# Substitutions in a minibinder against Cryptosporidium AP complex subunit sigma

The target is the sigma subunit of an adaptor protein (AP) complex from Cryptosporidium. The binding site centres on a helix with exposed nonpolar side chains, bordered by loops carrying polar and acidic groups.

Target sequence: MIHFLLLQNIKGRTRFARWYTILTYKERKYLEEEIQIKIANIENQNISYFNIGNKKIVYKRFSNIYIIVGIDNNDNYLFASCLIQLIAEITQKRLQRISEIDIVYQSKRFSAIIDEIVMGGEVIDTSIPNILKRLRYI

Starting binder, a helical protein of 69 residues: DRLYREAKALLDAIEATIPPEDRERVRAMKEQTLAQIETNPDEKKARSILNMLKVLKKYPELARRLFRN

Structure prediction before any mutation:
């Protein structure tokens, strides 16, 4: 199960969030701050992960933004890695760039990309042509 | 098990599309994924892994970017 999807800039500011499990404001803030700290200690363009409590946090850097996914600790790392890359591929095709500025200025379009792929913490569609076709008028 | 065999076939096919210099990453991921399917009886989680492996097979350029250093 996917617990959340976050985008943070390289300074650790959250620019996009989807929370698929119920968390208090304090719990969300704690996760965002811990993720920022742990990513700052790892400087790598490769897909990496770490644990926070019972969650596995999988992330990858694209330009000046990190795409971050929280999954169950016993979930497969490849599943989340593939999801991150799929989001990046569709975002590149739809918004032309994966950058903080484009995601902020086109936040409605980016939100639509995420909601075509993930609903209720489950992956619902992975067909790049079908997703792009449904999004062309947004 | 059938799910294990299907996952292995997909991972072998994906590895074949990856440049030789990046295959160590594929082999490491393959070993981890197959071990998890073998030790975890949860069929729903195994099917979710298989669905993502089908994505990587269907989109070789996506797989190459995923495994590139």
């Amino acid at each position: 199960m996917i617990h959340f999807l976050l985008l943070q800039n390289i300074k650790g500011r959250t620019r996009f969030a989807r929370w698929y499990t119920i968390l208090t404001y304090k719990e969300r803030k704690y996760l965002e701050e811990e993720i920022q700290i742990k990513i700052a200690n790892i400087e790598n363009q490769n897909i990496s992960y770490f644990n926070i409590g019972n969650k596995k946090i999988v992330y990858k850097r694209f330009s000046n933004i990190y795409i971050i996914v929280g999954i169950d600790n016993n979930d497969n790392y490849l599943f989340a890695s593939c999801l991150i890359q799929l989001i990046a591929e569709i975002t590149q095709k739809r918004l032309q760039r994966i950058s903080e500025i484009d995601i902020v200025y086109q936040s409605k379009r980016f939100s639509a990309i995420i909601d075509e792929i993930v609903m209720g913490g489950e992956v619902i569609d992975t067909s790049i042509p079908n997703i792009l076709k449904r999004l062309r008028y947004i | 098990d059938r799910l294990y065999r299907e996952a292995k076939a997909l991972l072998d096919a994906i590895e074949a599309t990856i440049p030789p210099e990046d295959r160590e990453r594929v082999r490491a991921m393959k070993e981890q994924t197959l071990a998890q399917i073998e030790t975890n009886p949860d069929e729903k989680k195994a099917r979710s892994i298989l669905n993502m492996l089908k994505v990587l097979k269907k989109y070789p350029e996506l797989a190459r970017r995923l495994f590139r250093n």

All structures and changes in binding described here come from computation, not experiment. Each candidate makes substitutions in the reference, the best binder so far, and replaces it only if predicted to be better. Residues belong to the binder unless marked as the target's.

## T39S/I49T/L62Q

What follows from placing polar side chains at these positions? The set is predicted to be strongly deleterious. Position 49 loses target N76, Q62 leaves target Q85, L86 and E89 for S81 and C82, and the binder shifts. Position 39 has no stable contact either way, so the lost nonpolar packing is the likelier cause.

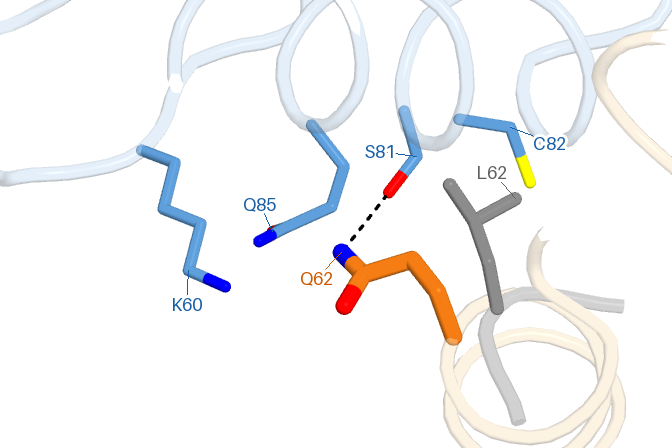
L62Q is overlaid near target K60, S81, C82 and Q85, with the old side chain gray, the new one orange and target residues blue. Only one of the repeated predictions is pictured each time, with dashes for its possible hydrogen bonds; only those that persist from model to model count as bonds in the text.

## R25N/T33N/K45H

How do two asparagines and a histidine fare? They are expected to reduce affinity sharply. N33 keeps the hydrogen bond to target N76, but N25 loses target N46. H45 trades a hydrogen bond to target N74 and a salt bridge with target D75 for packing against target N76. Either loss could contribute.

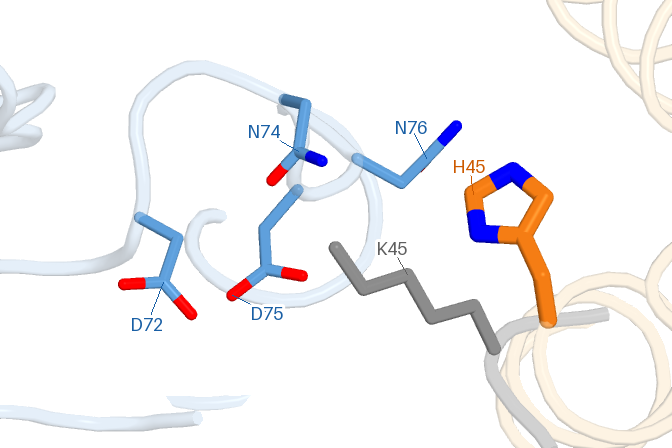
K45H is shown with target D72, N74, D75 and N76.

## R25S/Q36R/M52L

Can leucine replace methionine while helix 2 also changes? This candidate is expected to hurt badly. M52 reaches target F79, C82, L83, V123 and T126, of which leucine keeps only F79 and V123. S25 loses target N46, R36 exchanges hydrogen bonds to target N74 and N76 for a salt bridge with target D75, and the binder moves. The blame cannot be apportioned.

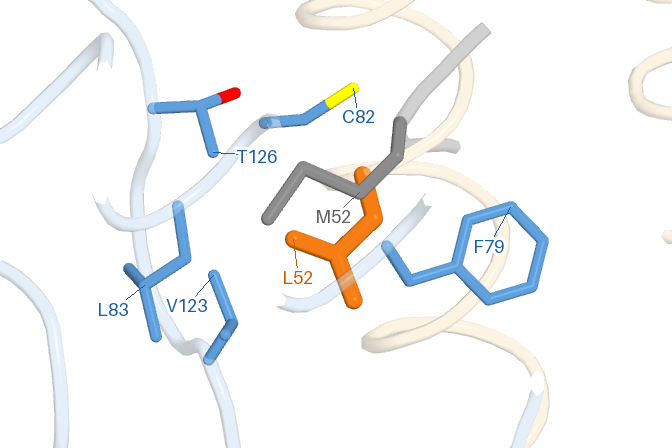
M52L appears among target F79, C82, L83, V123 and T126.

## M52Y/L62Y

What about tyrosine at two packing positions? The pair is predicted to be highly deleterious. The originals lie against the target's central helix, around F79 and L86 respectively, whereas this candidate cannot be placed reliably. The rigid rings may be too bulky.

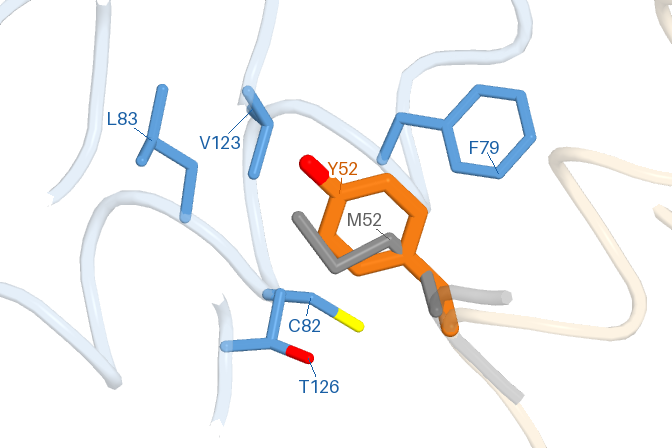
M52Y is shown with target F79, C82, L83 and V123.

## A16K/S48Q

Do longer side chains suit these positions in helices 1 and 3? They are predicted to be beneficial, and both enter the reference. Like serine, Q48 touches target F79, but it also hydrogen-bonds to target E122. Position 16 makes no lasting contact, so glutamine's reach is a plausible explanation, though it is not tested alone.

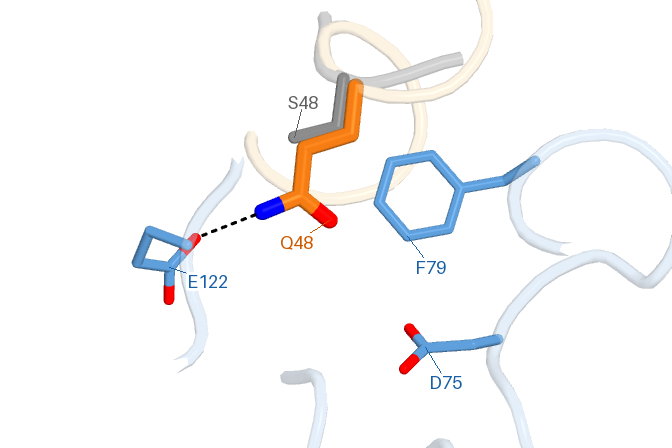
S48Q sits beside target D75, F79 and E122.

## N51K

What does lysine do at this position in helix 3? It is expected to enhance affinity and is carried forward. Asparagine has no steady partner, while K51 hydrogen-bonds to the backbone of target V123 and rests against target T126. Its length probably bridges a gap that asparagine cannot.

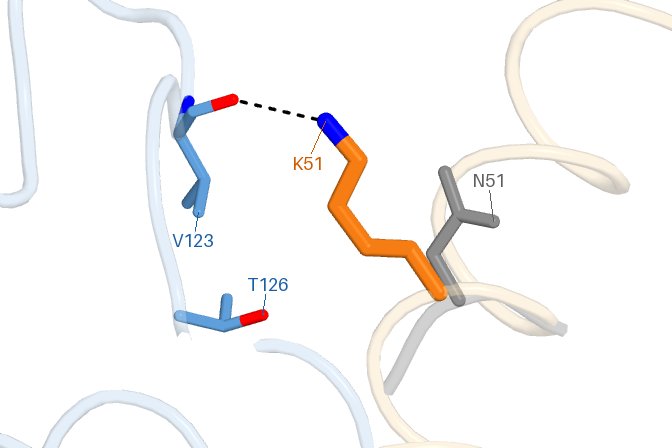
N51K is drawn with target V123 and T126.

## K45H

How does this histidine behave on its own? It is predicted to be deleterious. K45 forms salt bridges with target D72 and D75, whereas H45 merely touches the latter, and Q36 loses its bond to the backbone of target N74. Shorter and mostly uncharged, histidine seems a poor partner for this acidic patch.

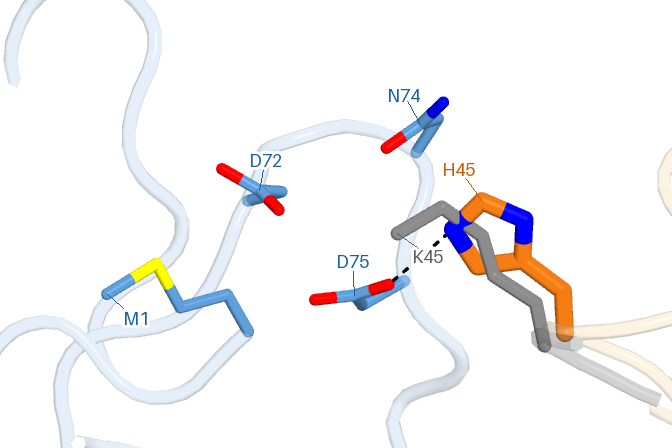
K45H appears with target M1, D72, N74 and D75.

## Y59S/L62H

What happens when a loop tyrosine shrinks and the nearby leucine becomes histidine? A large drop in affinity is expected. Y59 lies against target I128 and hydrogen-bonds to its backbone; serine does neither. H62 gains a hydrogen bond to target E89 but gives up target Q85 and L86, and the new bond apparently cannot repay these losses.

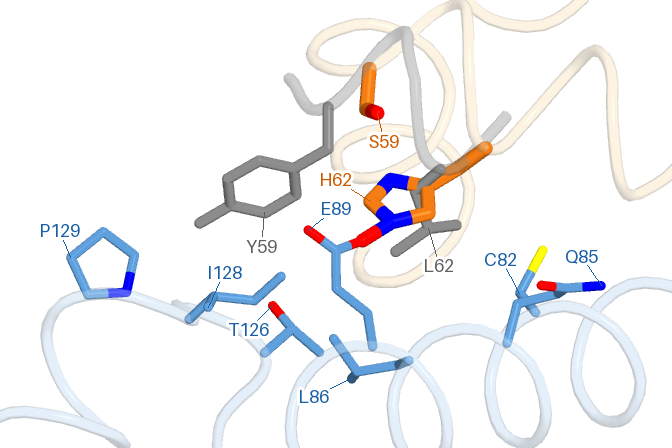
Y59S/L62H is shown near target Q85, L86, E89 and I128.

## K58F/R68E

Does replacing two positive charges matter here? The change is predicted to be neutral, so the reference stands. K58 and R68 only graze target S127 and N46, respectively, and their replacements find no stable partners. These peripheral positions seem to have little to lose.

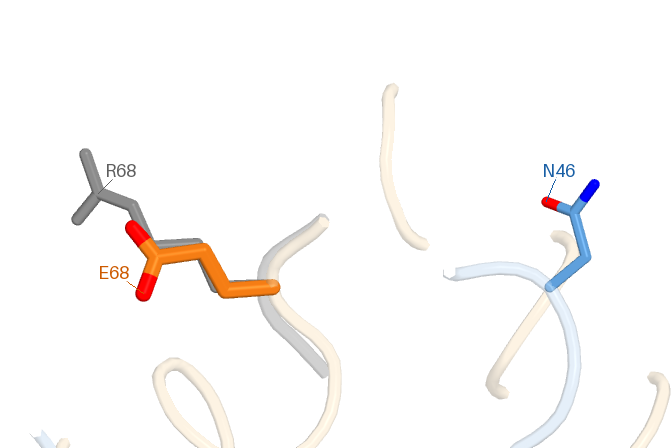
R68E is drawn with target N46.

## L11N/Y59D

How do asparagine in helix 1 and aspartate in the loop perform? Together they are expected to hurt greatly. D59 loses the tyrosine's hold on target I128, and V55 separates from target C82. N11 loses only a faint contact with target L78, although replacing leucine might also disturb the binder's own core.

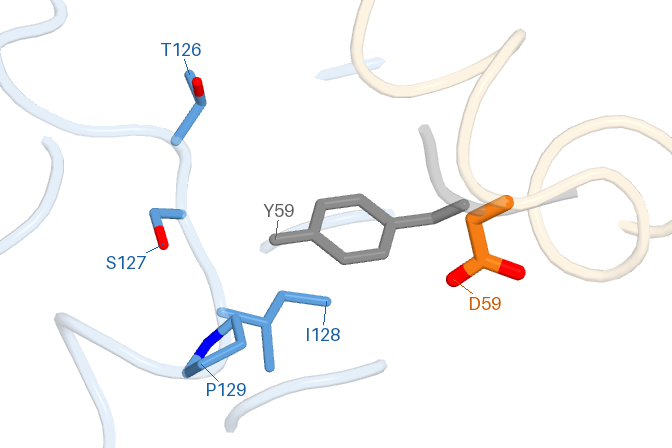
Y59D appears beside target T126, S127, I128 and P129.

## M52A

What if methionine is trimmed to a methyl group? The substitution is expected to reduce affinity. Alanine retains target C82 but cannot reach target F79, L83, V123 or T126. As the only substitution, it suggests that filling this nonpolar patch matters.

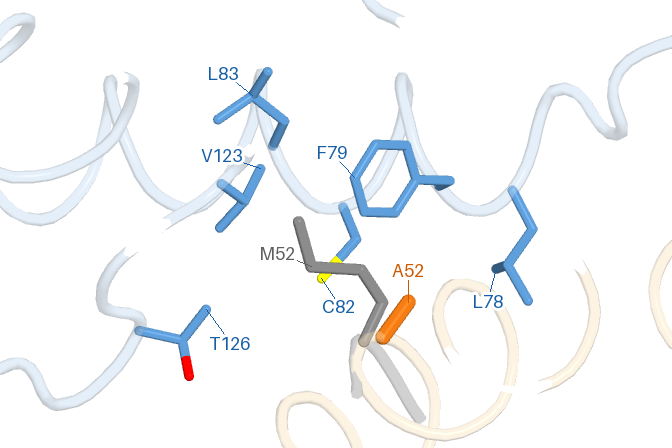
M52A is shown among target F79, C82, L83, V123 and T126.

## T33L/Q48R/L62R

What comes of a leucine and two arginines? The prediction is strongly deleterious. In the reference, T33 and Q48 hydrogen-bond to target N76 and E122, and L62 lies along the target helix. The candidate has no dependable bound arrangement, so its contacts cannot identify the cause.

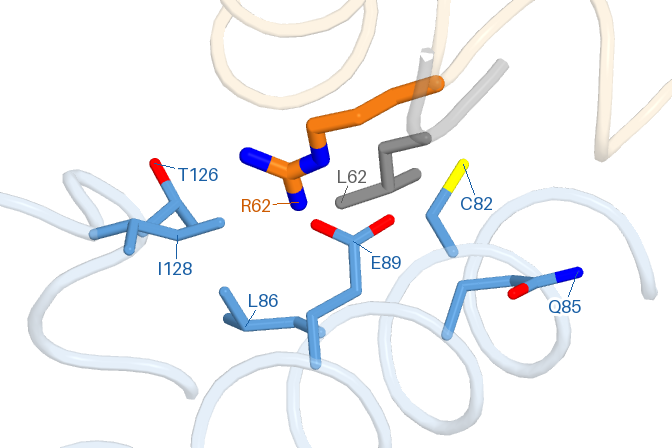
L62R is drawn with target C82, Q85, L86 and E89.

## M29Q/Q36D/L62M

How does methionine in helix 4 combine with two substitutions in helix 2? The combination is expected to help and becomes the reference. M62 preserves leucine's packing against target Q85, L86 and E89. Q29 keeps target Y77 but loses target L78, and D36 keeps its bond to target N76 but not to target N74.

Elsewhere, T33, K44 and K45 gain packing against target N76, E122 and D75, while Q48, K51 and Y59 give up some interactions. Flexible methionine may let the interface settle differently, but no single substitution can take the credit.

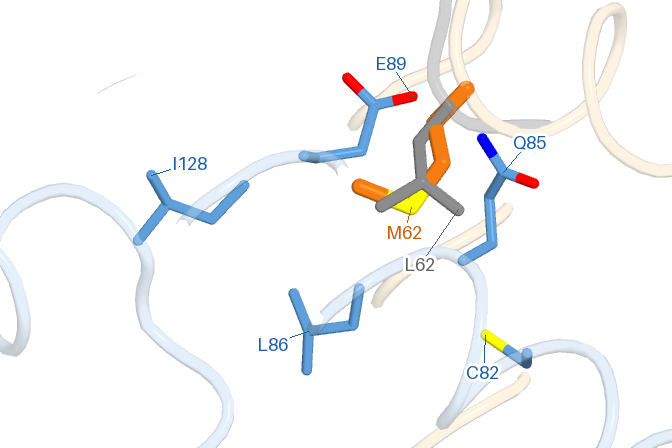
L62M sits near target C82, Q85, L86, E89 and I128.

## L66V

Can valine stand in for this helix 4 leucine? It is predicted to be neutral and is not adopted. L66 touches target L78, S81, C82 and Q85, while valine reaches only the last. The contacts do not explain why this loss is tolerated.

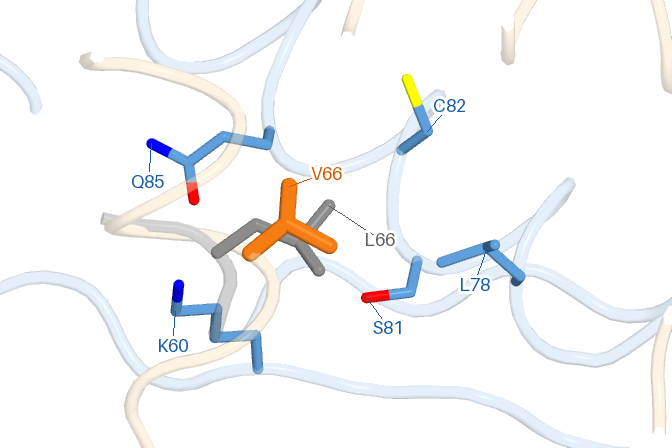
L66V is shown with target L78, S81, C82 and Q85.

## K44R/K54R/L66V

What if two lysine-to-arginine substitutions accompany that valine? Predicted affinity is about unchanged, and the reference stays. R44 maintains the salt bridge with target E122, position 54 remains without a steady partner, and V66 again touches target Q85. Conserving charge appears sufficient here.

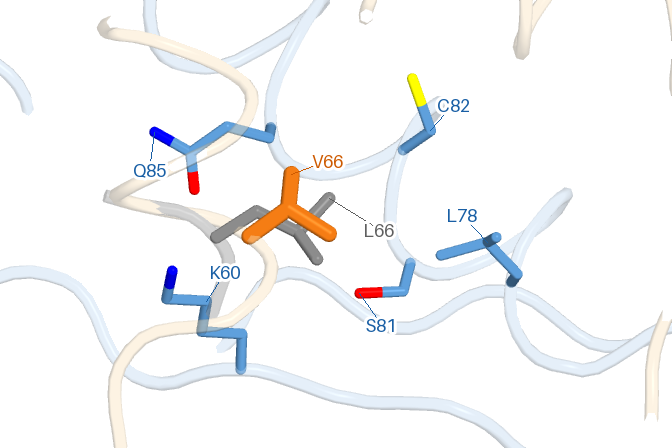
L66V appears beside target K60, L78, S81, C82 and Q85.

## L66P

How does proline compare at the same position? It is expected to reduce affinity severely. Leucine's packing along the target helix disappears, P66 just brushes target I47, and the binder is displaced. Since valine also sheds contacts yet is tolerated, proline probably acts by distorting helix 4, as it lacks a backbone amide hydrogen.

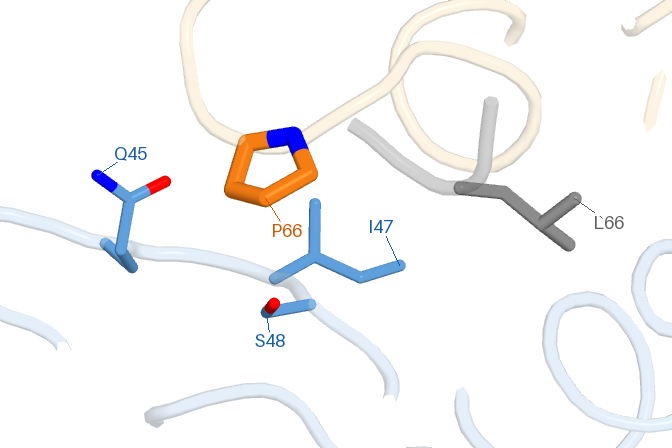
L66P is overlaid near target Q45, I47 and S48.

## D36E/L53K/R65K

What results when two charge-conserving substitutions join a new lysine at 53? The set is predicted to be very deleterious. D36 had bonded to target N76, R65 had paired with target E89, and L53 had skimmed target L78; the new contacts are too uncertain to read. A charge at 53 could upset the binder's helix packing, but that is conjecture.

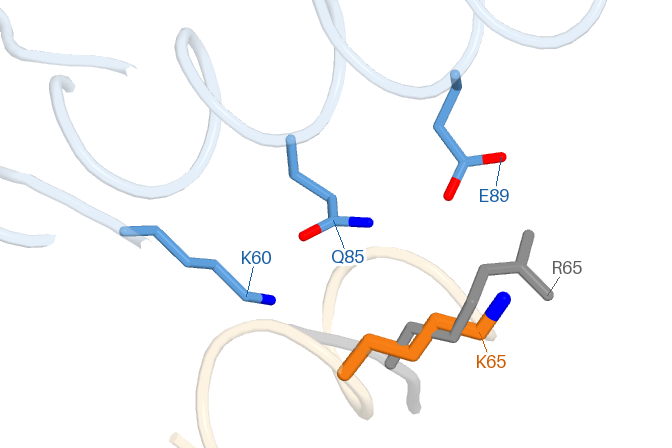
R65K is superimposed on the reference beside target K60, Q85 and E89.

## M52Q/F67Y

Do more polar side chains of similar size serve as well? They are expected to hurt substantially. M52 covers target F79, C82, L83 and V123, and F67 meets target L78, but the candidate yields no trustworthy placement. Burying an amide or hydroxyl without a hydrogen-bond partner may be the cost.

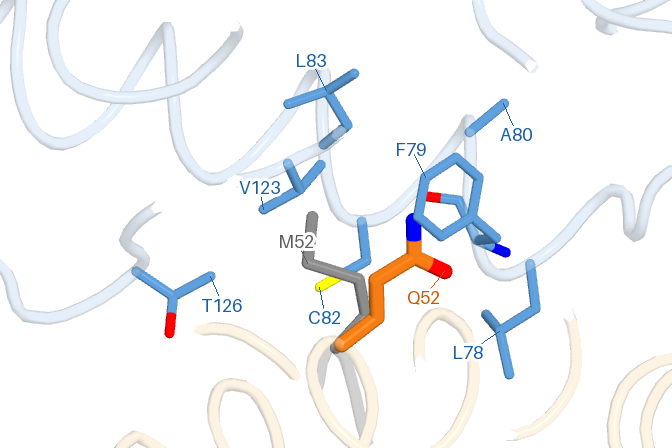
M52Q is superimposed on the reference among target F79, C82, L83 and V123.

## T33Q/L53M/V55G

What happens when two side chains lengthen and another is removed? The outcome is predicted to be strongly deleterious. Q33 leaves target N76 for target Y77 and L78, M53 meets target L78 and C82, and G55 loses valine's packing against target C82 and T126. The binder repositions, and D36 also loses target N76. Glycine may additionally weaken helix 3, though its effect is not isolated.

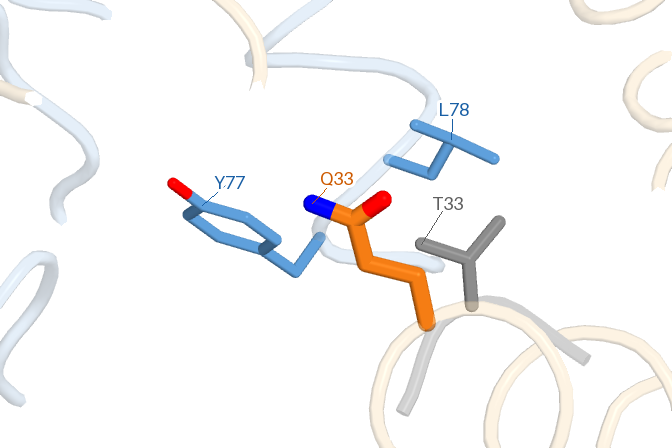
T33Q is overlaid beside target Y77 and L78.

## A16K/M29Q/Q36D/S48Q/N51K/L62M

The best design carries these six substitutions and is predicted to bind far better than the start, with a confidently modelled interface.

Final sequence: DRLYREAKALLDAIEKTIPPEDRERVRAQKEQTLADIETNPDEKKARQILKMLKVLKKYPEMARRLFRN

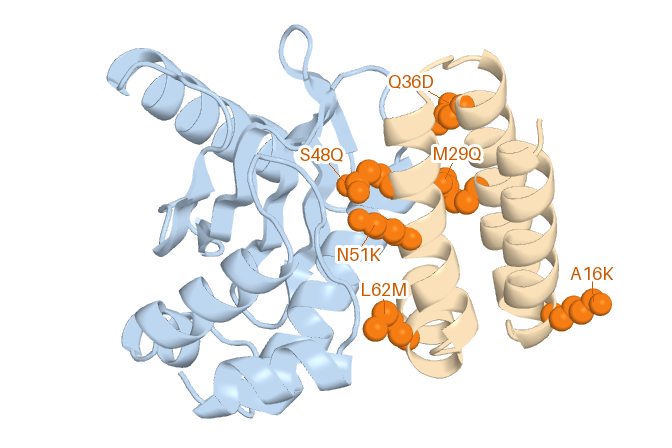
The whole complex shows the target in pale blue and the binder in pale orange, with substituted side chains as orange spheres.

The predictions favor a nonpolar centre. Methionine at 52 spans target F79, C82, L83 and V123, supported by V55, L56, L66 and F67. Position 62 suits methionine or leucine, tyrosine at 59 covers target I128, and 66 tolerates valine.

Around that centre, they favor polar groups that reach their partners: lysine at 45 for target D72 and D75, lysine or arginine at 44 for target E122, and K51 and Q48 for the backbone of target V123. The best design also pairs R65 with target E89, and T33 and D36 with target N76.

The clearest things to avoid are alanine at 52, histidine at 45 and proline at 66, each predicted to hurt on its own. Other replacements tried at 52, small polar residues at 59, and polar or aromatic residues at 62 are also disfavored, though that evidence comes only from combined substitutions.